User: How does an antibody hold a surface that combines greasy strand side chains, a few charged groups and a glycine-rich tail offering mostly backbone? The target is a bacterial MoaD/ThiS family protein, and the binder is an antibody Fv.

Target: MGITVQLFTYFRDNRFSSQKMYFPEGIMVVDVINTLGIDHDEIGVILVNAKHCQIETLLSDEDTLSLFPLISGG

Starting design: VH: EVQLVESGGGLIQPGGSLRLSCAASGLTISRKWMSWVRQAPGKGLEWVSVITNTGHINYADSVKGRFTISRDNSKNTLYLQMNSLRAEDTAVYYCARLASKNQSWGQGTLVTVSS VL: DIQMTQSPSSLSASVGDRVTITCQASQDVFTVLNWYQQKPGKAPKLLIYDATNLETGVPSRFSGSGSGTDFTFTISSLQPEDIATYYCQQLADFPFTFGQGTRLEIK

Predicted structure:
Amino acid sequence: MGITVQLFTYFRDNRFSSQKMYFPEGIMVVDVINTLGIDHDEIGVILVNAKHCQIETLLSDEDTLSLFPLISGG
Amino acid sequence: EVQLVESGGGLIQPGGSLRLSCAASGLTISRKWMSWVRQAPGKGLEWVSVITNTGHINYADSVKGRFTISRDNSKNTLYLQMNSLRAEDTAVYYCARLASKNQSWGQGTLVTVSS
Amino acid sequence: DIQMTQSPSSLSASVGDRVTITCQASQDVFTVLNWYQQKPGKAPKLLIYDATNLETGVPSRFSGSGSGTDFTFTISSLQPEDIATYYCQQLADFPFTFGQGTRLEIK
């Protein structure tokens, strides 16, 4: 299953801006976040195919996942 | 009640330096996105700099290499060190807690760079 | 850098009019766009976050729409207290650029 992953602002540091990543079927957004090594507390906006989604959202082949940091921490 | 109070503005000659302070009360600035935004007299808003909840820092190209954002968590205070000041740096400087909701802004401090 | 272009630069309208301000991004900013109101001598005030969401305490006559590169801010029925300059700002990527502003006046 191929997922296009887009990272924004400092999520790109020592990573990438956009990359197609491959995963087993049945994985969730949270599984991609864990693979990237991004702390769950840092996640602000999650988009799957340009629509707001949750960290538990199941991903499908050829989905585009966009991850933005939480701007107001705490 | 959240309050952000800027200080350190004033009149300075080109090439000079100033340090702006933003004292926070009613919120802890540690692990928040804190930002400086400026507005030249009669002009629009210009984003200047940010320090993120994890300590990442970024600057507008117009100030990169001359300005330094920092914070002192023990004093709950945000700073902007401004070096090599130019006439185009003349503006009201706002301190802001960036947030999706319930943003907080100071009332600004005026920096005038003139010979 | 992502450039934000607002239209119009200024406008005059009557109390009760529907007012529309647009903001165009030079690159895709998805939904990561805020709208601010600034009254003379005061700091900006957040009205709309993430393109469409009303900030707490903001009257329901204010709304936002759009995604990608084209965004719209609407005041459904203009009130005298809405005299201000309005700004969009993208927060999709550094630097977090503002539009040039739209000055709104009452006829």
């Amino acid at each position: 299953m191929g997922i296009t992953v887009q990272l924004f602002t400092y999520f790109r540091d020592n990573r990438f801006s956009s990359q197609k990543m491959y995963f087993p079927e049945g994985i969730m957004v949270v599984d991609v976040i864990n693979t990237l090594g991004i702390d769950h507390d840092e996640i602000g906006v999650i988009l799957v195919n340009a629509k707001h989604c949750q960290i538990e959202t199941l991903l499908s082949d050829e989905d585009t996942l966009s991850l933005f940091p939480l701007i107001s921490g705490g | 009640e959240v309050q952000l109070v800027e200080s350190g503005g004033g009149l300075i000659q080109p090439g000079g330096s100033l340090r702006l302070s933003c004292a926070a009360s009613g919120l802890t600035i540690s692990r928040k996105w804190m930002s400086w935004v400026r507005q030249a007299p009669g002009k629009g808003l210009e984003w200047v700099s940010v320090i993120t909840n994890t300590g990442h820092i970024n600057y507008a190209d117009s100030v990169k290499g001359r300005f330094t954002i920092s914070r002192d968590n023990s004093k709950n205070t945000l700073y902007l060190q401004m070096n090599s000041l130019r006439a185009e740096d003349t503006a009201v400087y706002y301190c802001a807690r960036l947030a999706s909701k319930n943003q907080s802004w100071g009332q600004g401090t005026l920096v005038t760079v003139s010979s | 850098d992502i450039q934000m272009t607002q239209s119009p630069s200024s406008l005059s309208a009557s109390v009760g009019d529907r007012v529309t301000i647009t903001c165009q991004a030079s690159q895709d900013v998805f939904t990561v766009l805020n709208w601010y109101q600034q009254k003379p001598g005061k700091a900006p005030k957040l009205l709309i976050y993430d393109a469409t969401n009303l900030e707490t305490g903001v009257p329901s006559r204010f709304s936002g729409s759009g995604s990608g590169t084209d965004f719209t801010f609407t005041i459904s029925s203009l009130q005298p207290e809405d005299i201000a300059t309005y700004y969009c700002q993208q927060l999709a990527d550094f630097p977090f650029t503002f539009g040039q502003g739209t000055r709104l006046e009452i006829k």

Expert: It has to cover nonpolar groups while finding partners for any polar ones it buries. All structures and binding changes here are computed predictions, not experimental observations. H: and L: mark the binder's heavy and light chains, each numbered sequentially, and unprefixed residues belong to the target.

User: The first trial pairs H:R31Y in CDR-H1 with L:T31I in CDR-L1. The arginine has no lasting target contact, and the threonine only grazes H52. Which word fits the predicted binding, stronger or weaker?

Expert: Neither; it is about equal, so the starting design stays. H:Y31 brushes G73 and G74, while L:I31 makes no consistent contact. Both positions seem peripheral, although opposing effects could cancel.

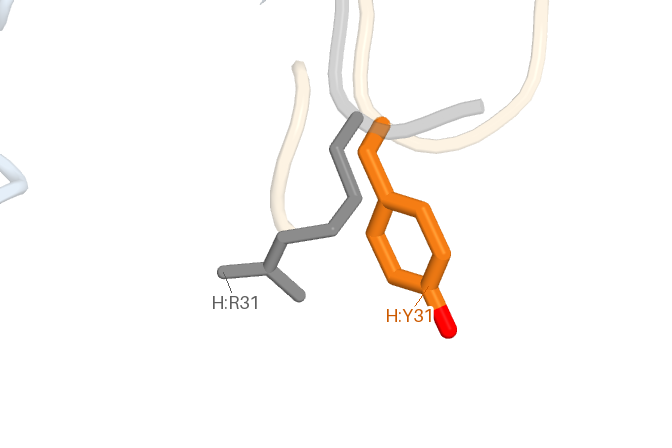
H:R31Y, with the old side chain gray and the new one orange; target residues are blue in these close-ups, but none is near enough here. The close-ups each come from a single predicted structure, whose polar contacts are dashed; the text follows the consensus of the predictions, so the two can differ.

User: L:F94L changes a CDR-L3 ring that rests against T9. My colleague expects poorer binding than the starting design. Do the predictions agree?

Expert: Yes, predicted binding is weaker, and the edit is dropped. The variant has no reliable modelled placement, so its contacts are unknown. Leucine keeps the hydrophobicity, which suggests that the ring's size or flat shape matters.

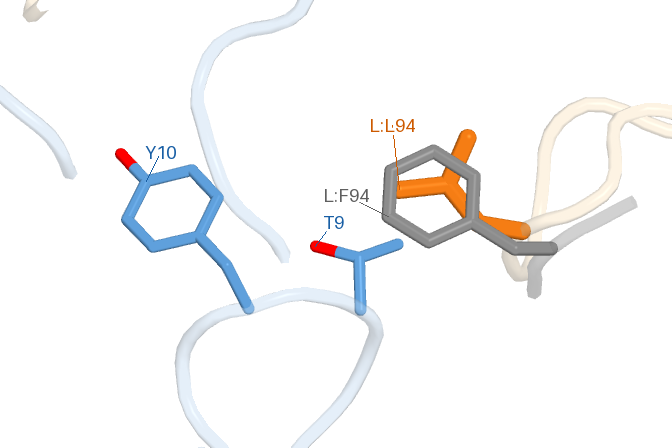
L:F94L with target T9 and Y10.

User: H:H56 in CDR-H2 lies against Y10. Is H:H56R predicted to strengthen or weaken the complex?

Expert: It does neither in the model, and histidine stays. Arginine also lies against Y10, plausibly because its flat guanidinium group and long stem can replace a ring there.

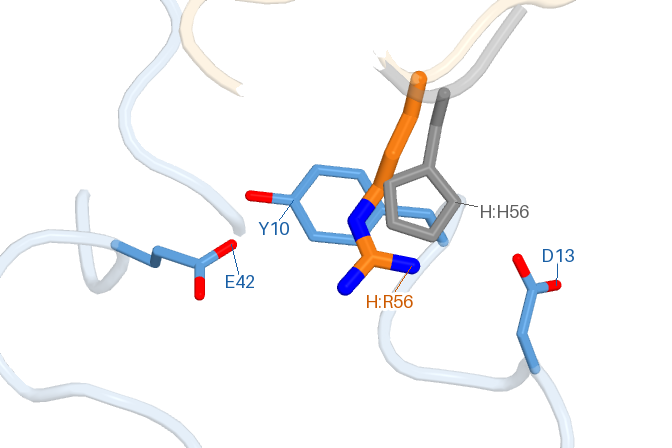
H:H56R with target Y10, D13 and E42.

User: Next is H:R31K alone, where the arginine has no persistent contact. Does it weaken or strengthen predicted binding?

Expert: Neither; the prediction holds steady, and the edit is not kept. Lysine just skims S72 and G73, as suits a position at the rim.

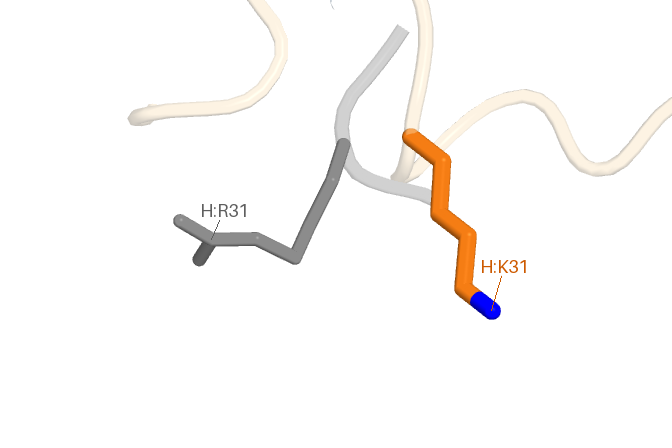
H:R31K, with no target residue near enough to draw.

User: H:T52W enlarges a CDR-H2 residue that touches Y10. Stronger or weaker in the model?

Expert: Weaker, so threonine remains. The complex cannot be placed with confidence. Threonine already reaches Y10, and there may be no room for an indole.

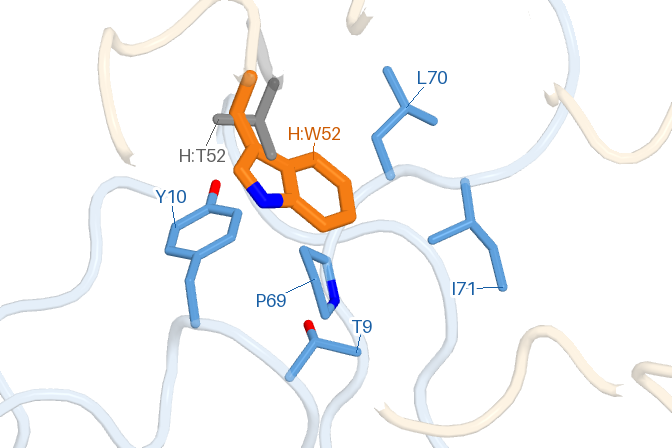
H:T52W with target T9, Y10, P69, L70 and I71.

User: L:D93 in CDR-L3 hydrogen-bonds to the T9 backbone and forms a salt bridge with R12. My colleague thinks L:D93W binds more poorly. What is your view?

Expert: The predictions side with your colleague by a wide margin, and aspartate stays. No dependable binding geometry emerges. Tryptophan removes the carboxylate behind both polar interactions and adds bulk, and either could hurt.

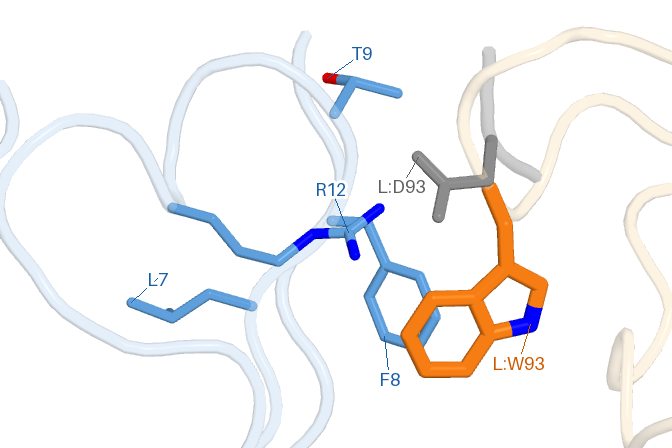
L:D93W with target L7, F8, T9 and R12.

User: H:N53 in CDR-H2 lightly touches Y10 and L70. Should H:N53L strengthen or weaken the modelled complex?

Expert: Neither, and it is not carried forward. Leucine makes the same faint contacts, so the extra hydrophobicity probably finds little surface to bury.

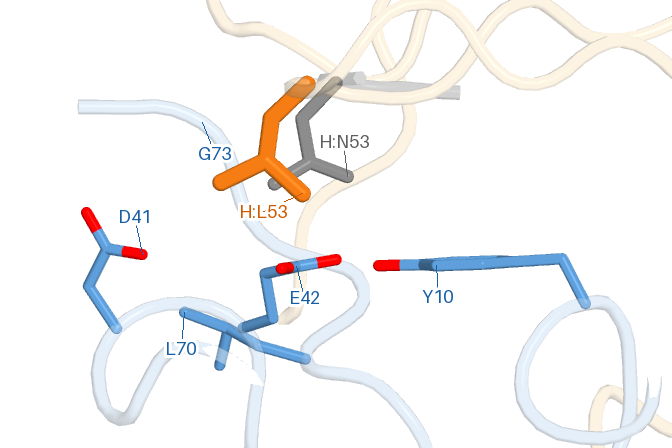
H:N53L with target Y10, D41, E42, L70 and G73.

User: This trial combines H:R31K with L:V32F. The arginine has no regular partner, while the CDR-L1 valine sits against F68. Does the pair weaken or strengthen predicted binding?

Expert: It strengthens it greatly, and both edits enter the best design so far. H:K31 only grazes S72, but L:F32 keeps F68 and also reaches V45. Since H:R31K alone changes little, the phenylalanine is the likely source. Its ring appears to cover more of the hydrophobic strand face, where L:F30 already meets F8, L47 and F68.

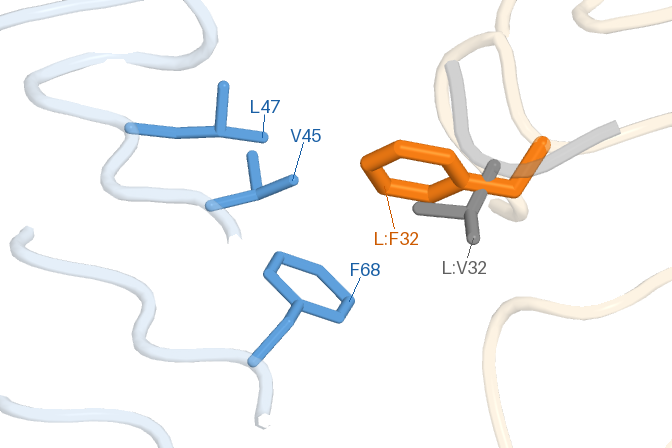
L:V32F with target V45, L47 and F68.

User: In that design, L:D93 touches F8 as well as bonding to the T9 backbone and R12. Pick a word for the predicted binding of L:D93E: stronger or weaker?

Expert: Weaker, by a lot, and the edit is discarded. The model finds no trustworthy arrangement. The charge is unchanged, so charge alone is evidently not enough; the extra methylene may push the carboxylate out of register with its partners.

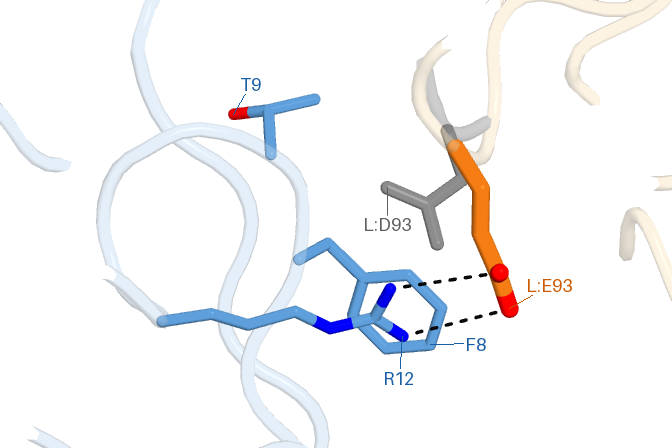
L:D93E with target F8, T9 and R12.

User: H:L98 in CDR-H3 only brushes I71. Is my colleague right to expect H:L98I to bind more poorly than the best design so far?

Expert: No, it is predicted to bind more strongly, and it is kept. Isoleucine still only brushes I71, so its own contacts do not explain the gain. A backbone-to-backbone hydrogen bond appears between H:W33 and S72, hinting that the branched side chain may adjust how the neighbouring loops sit.

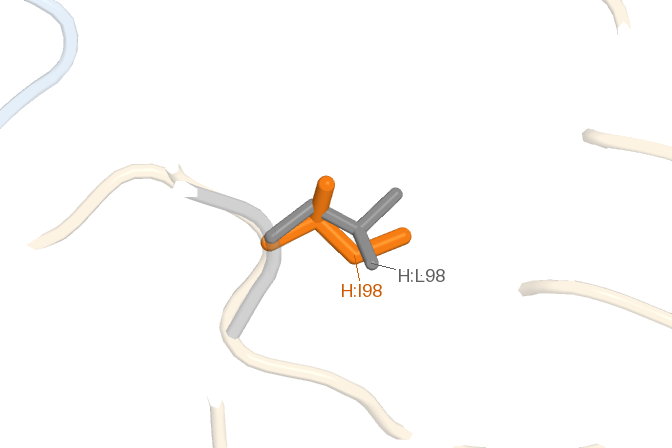
H:L98I, with no target residue close enough to show.

User: H:W33 in CDR-H1 contacts Y10, P69, L70, I71 and S72, and hydrogen-bonds to the L70 and S72 backbones. Does H:W33D strengthen or weaken the predicted complex?

Expert: It weakens it severely, so tryptophan stays. The variant has no credible modelled position. Aspartate lacks the indole's broad surface and NH donor, and would probably put a charge among largely nonpolar neighbours.

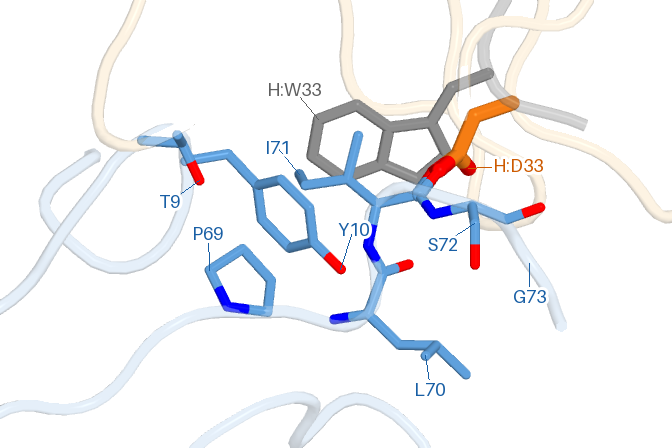
H:W33D with target T9, Y10, P69, L70, I71, S72 and G73.

User: L:F94V replaces the ring against T9 with a small branched group. Does predicted binding weaken or strengthen?

Expert: It weakens sharply, and phenylalanine is retained. Again the placement is uncertain. As with leucine, an aliphatic side chain seems unable to fill the ring's role.

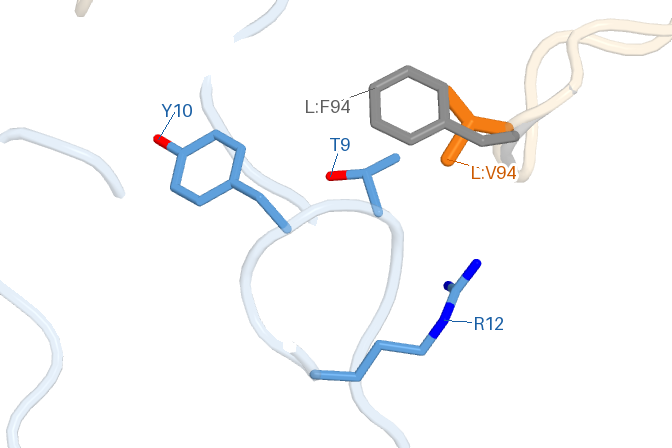
L:F94V with target T9, Y10 and R12.

User: L:D93S puts a hydroxyl where aspartate meets F8, the T9 backbone and R12. Is the computed binding stronger or weaker?

Expert: Much weaker, and it is set aside. Serine only grazes those residues, with neither the hydrogen bond nor the salt bridge, and the H:W33 backbone bond to S72 also disappears. Together with tryptophan and glutamate, this suggests the site needs a negative charge at aspartate's reach.

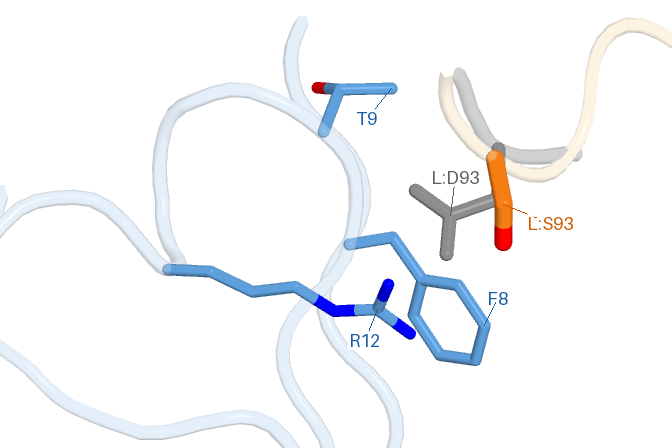
L:D93S with target F8, T9 and R12.

User: L:F94Y adds a hydroxyl to the ring contacting T9. My colleague expects poorer binding than the best design so far. Is that so?

Expert: Yes, predicted binding falls, and the edit is left out. Tyrosine still rests on T9, but the H:W33 backbone bond to S72 is lost. The local contact does not explain the drop. Perhaps the position fits phenylalanine closely, with smaller groups underfilling it and a hydroxyl nudging the interface.

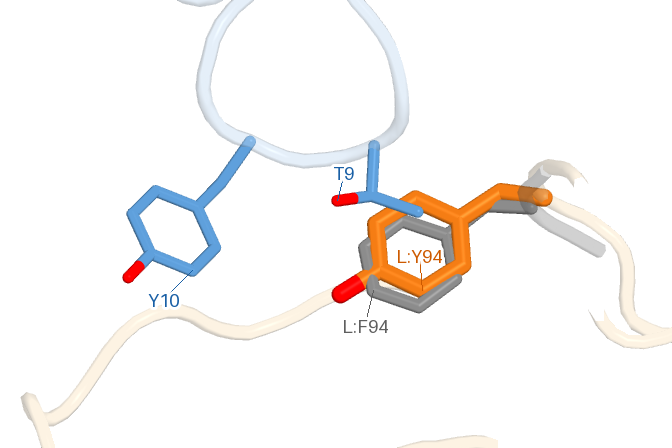
L:F94Y with target T9 and Y10.

User: L:F96, also in CDR-L3, touches T9 and I71. Is L:F96M expected to strengthen or weaken the complex?

Expert: Neither, so the best design so far is unchanged. Methionine holds no lasting target contact, yet predicted binding is comparable. This ring apparently contributes less than L:F94.

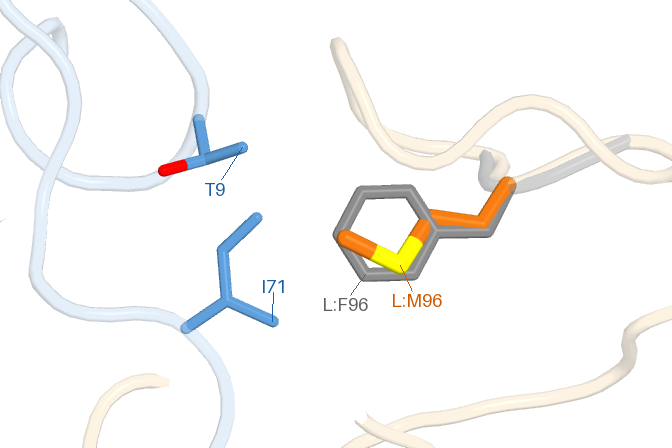
L:F96M with target T9 and I71.

User: H:K32 in CDR-H1 lies against G73. Does H:K32Y weaken or strengthen binding in the model?

Expert: It strengthens predicted binding and is kept. Tyrosine covers S72 as well as G73. Glycine leaves the backbone exposed, and a flat ring may lie along it better than a flexible, charged lysine.

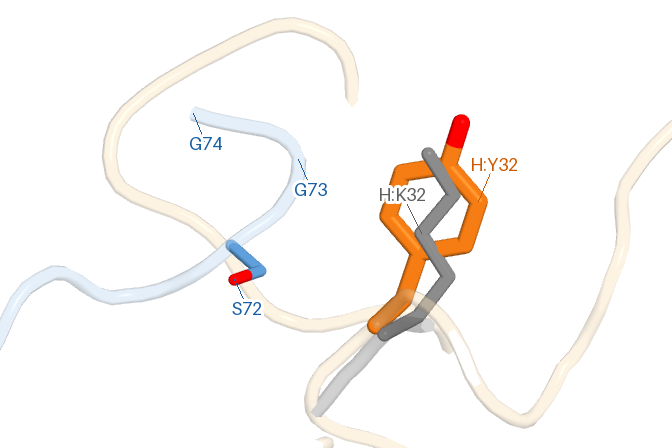
H:K32Y with target S72, G73 and G74.

User: Which design comes out best overall?

Expert: The one carrying H:R31K, H:K32Y, H:L98I and L:V32F. It is predicted to bind far more strongly than the start, with a confidently modelled interface.

Final design: VH: EVQLVESGGGLIQPGGSLRLSCAASGLTISKYWMSWVRQAPGKGLEWVSVITNTGHINYADSVKGRFTISRDNSKNTLYLQMNSLRAEDTAVYYCARIASKNQSWGQGTLVTVSS VL: DIQMTQSPSSLSASVGDRVTITCQASQDVFTFLNWYQQKPGKAPKLLIYDATNLETGVPSRFSGSGSGTDFTFTISSLQPEDIATYYCQQLADFPFTFGQGTRLEIK

In it, H:N53 hydrogen-bonds to S72 and H:K101 touches G74. The H:W33 backbone bond to S72 is absent, so that bond does not seem essential.

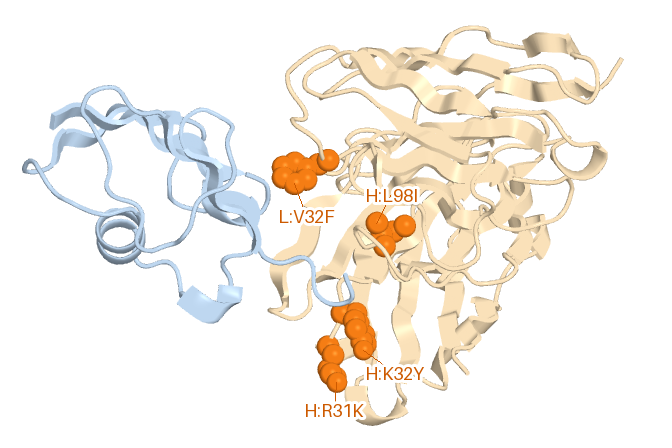
The whole final complex, with the target pale blue, the binder pale orange and side chains that differ from the start as orange spheres.

User: What does this target want from a binder?

Expert: The predictions favor tryptophan at H:33, spanning Y10 and P69 through S72 while bonding to the L70 backbone. They favor aspartate at L:93 for the T9 backbone and R12, and phenylalanine at L:94 against T9. The hydrophobic face of F8, V45, L47 and F68 suits rings at L:30 and L:32, though L:30 is never varied. Along the tail, they favor tyrosine at H:32 and, for less clear reasons, isoleucine at H:98.

H:31, H:53, H:56, L:31 and L:96 tolerate the substitutions tried, with no clear predicted gain from those changes by themselves. The predictions argue against tryptophan's bulk at H:52, a small acid at H:33, and even conservative replacements at L:93 and L:94.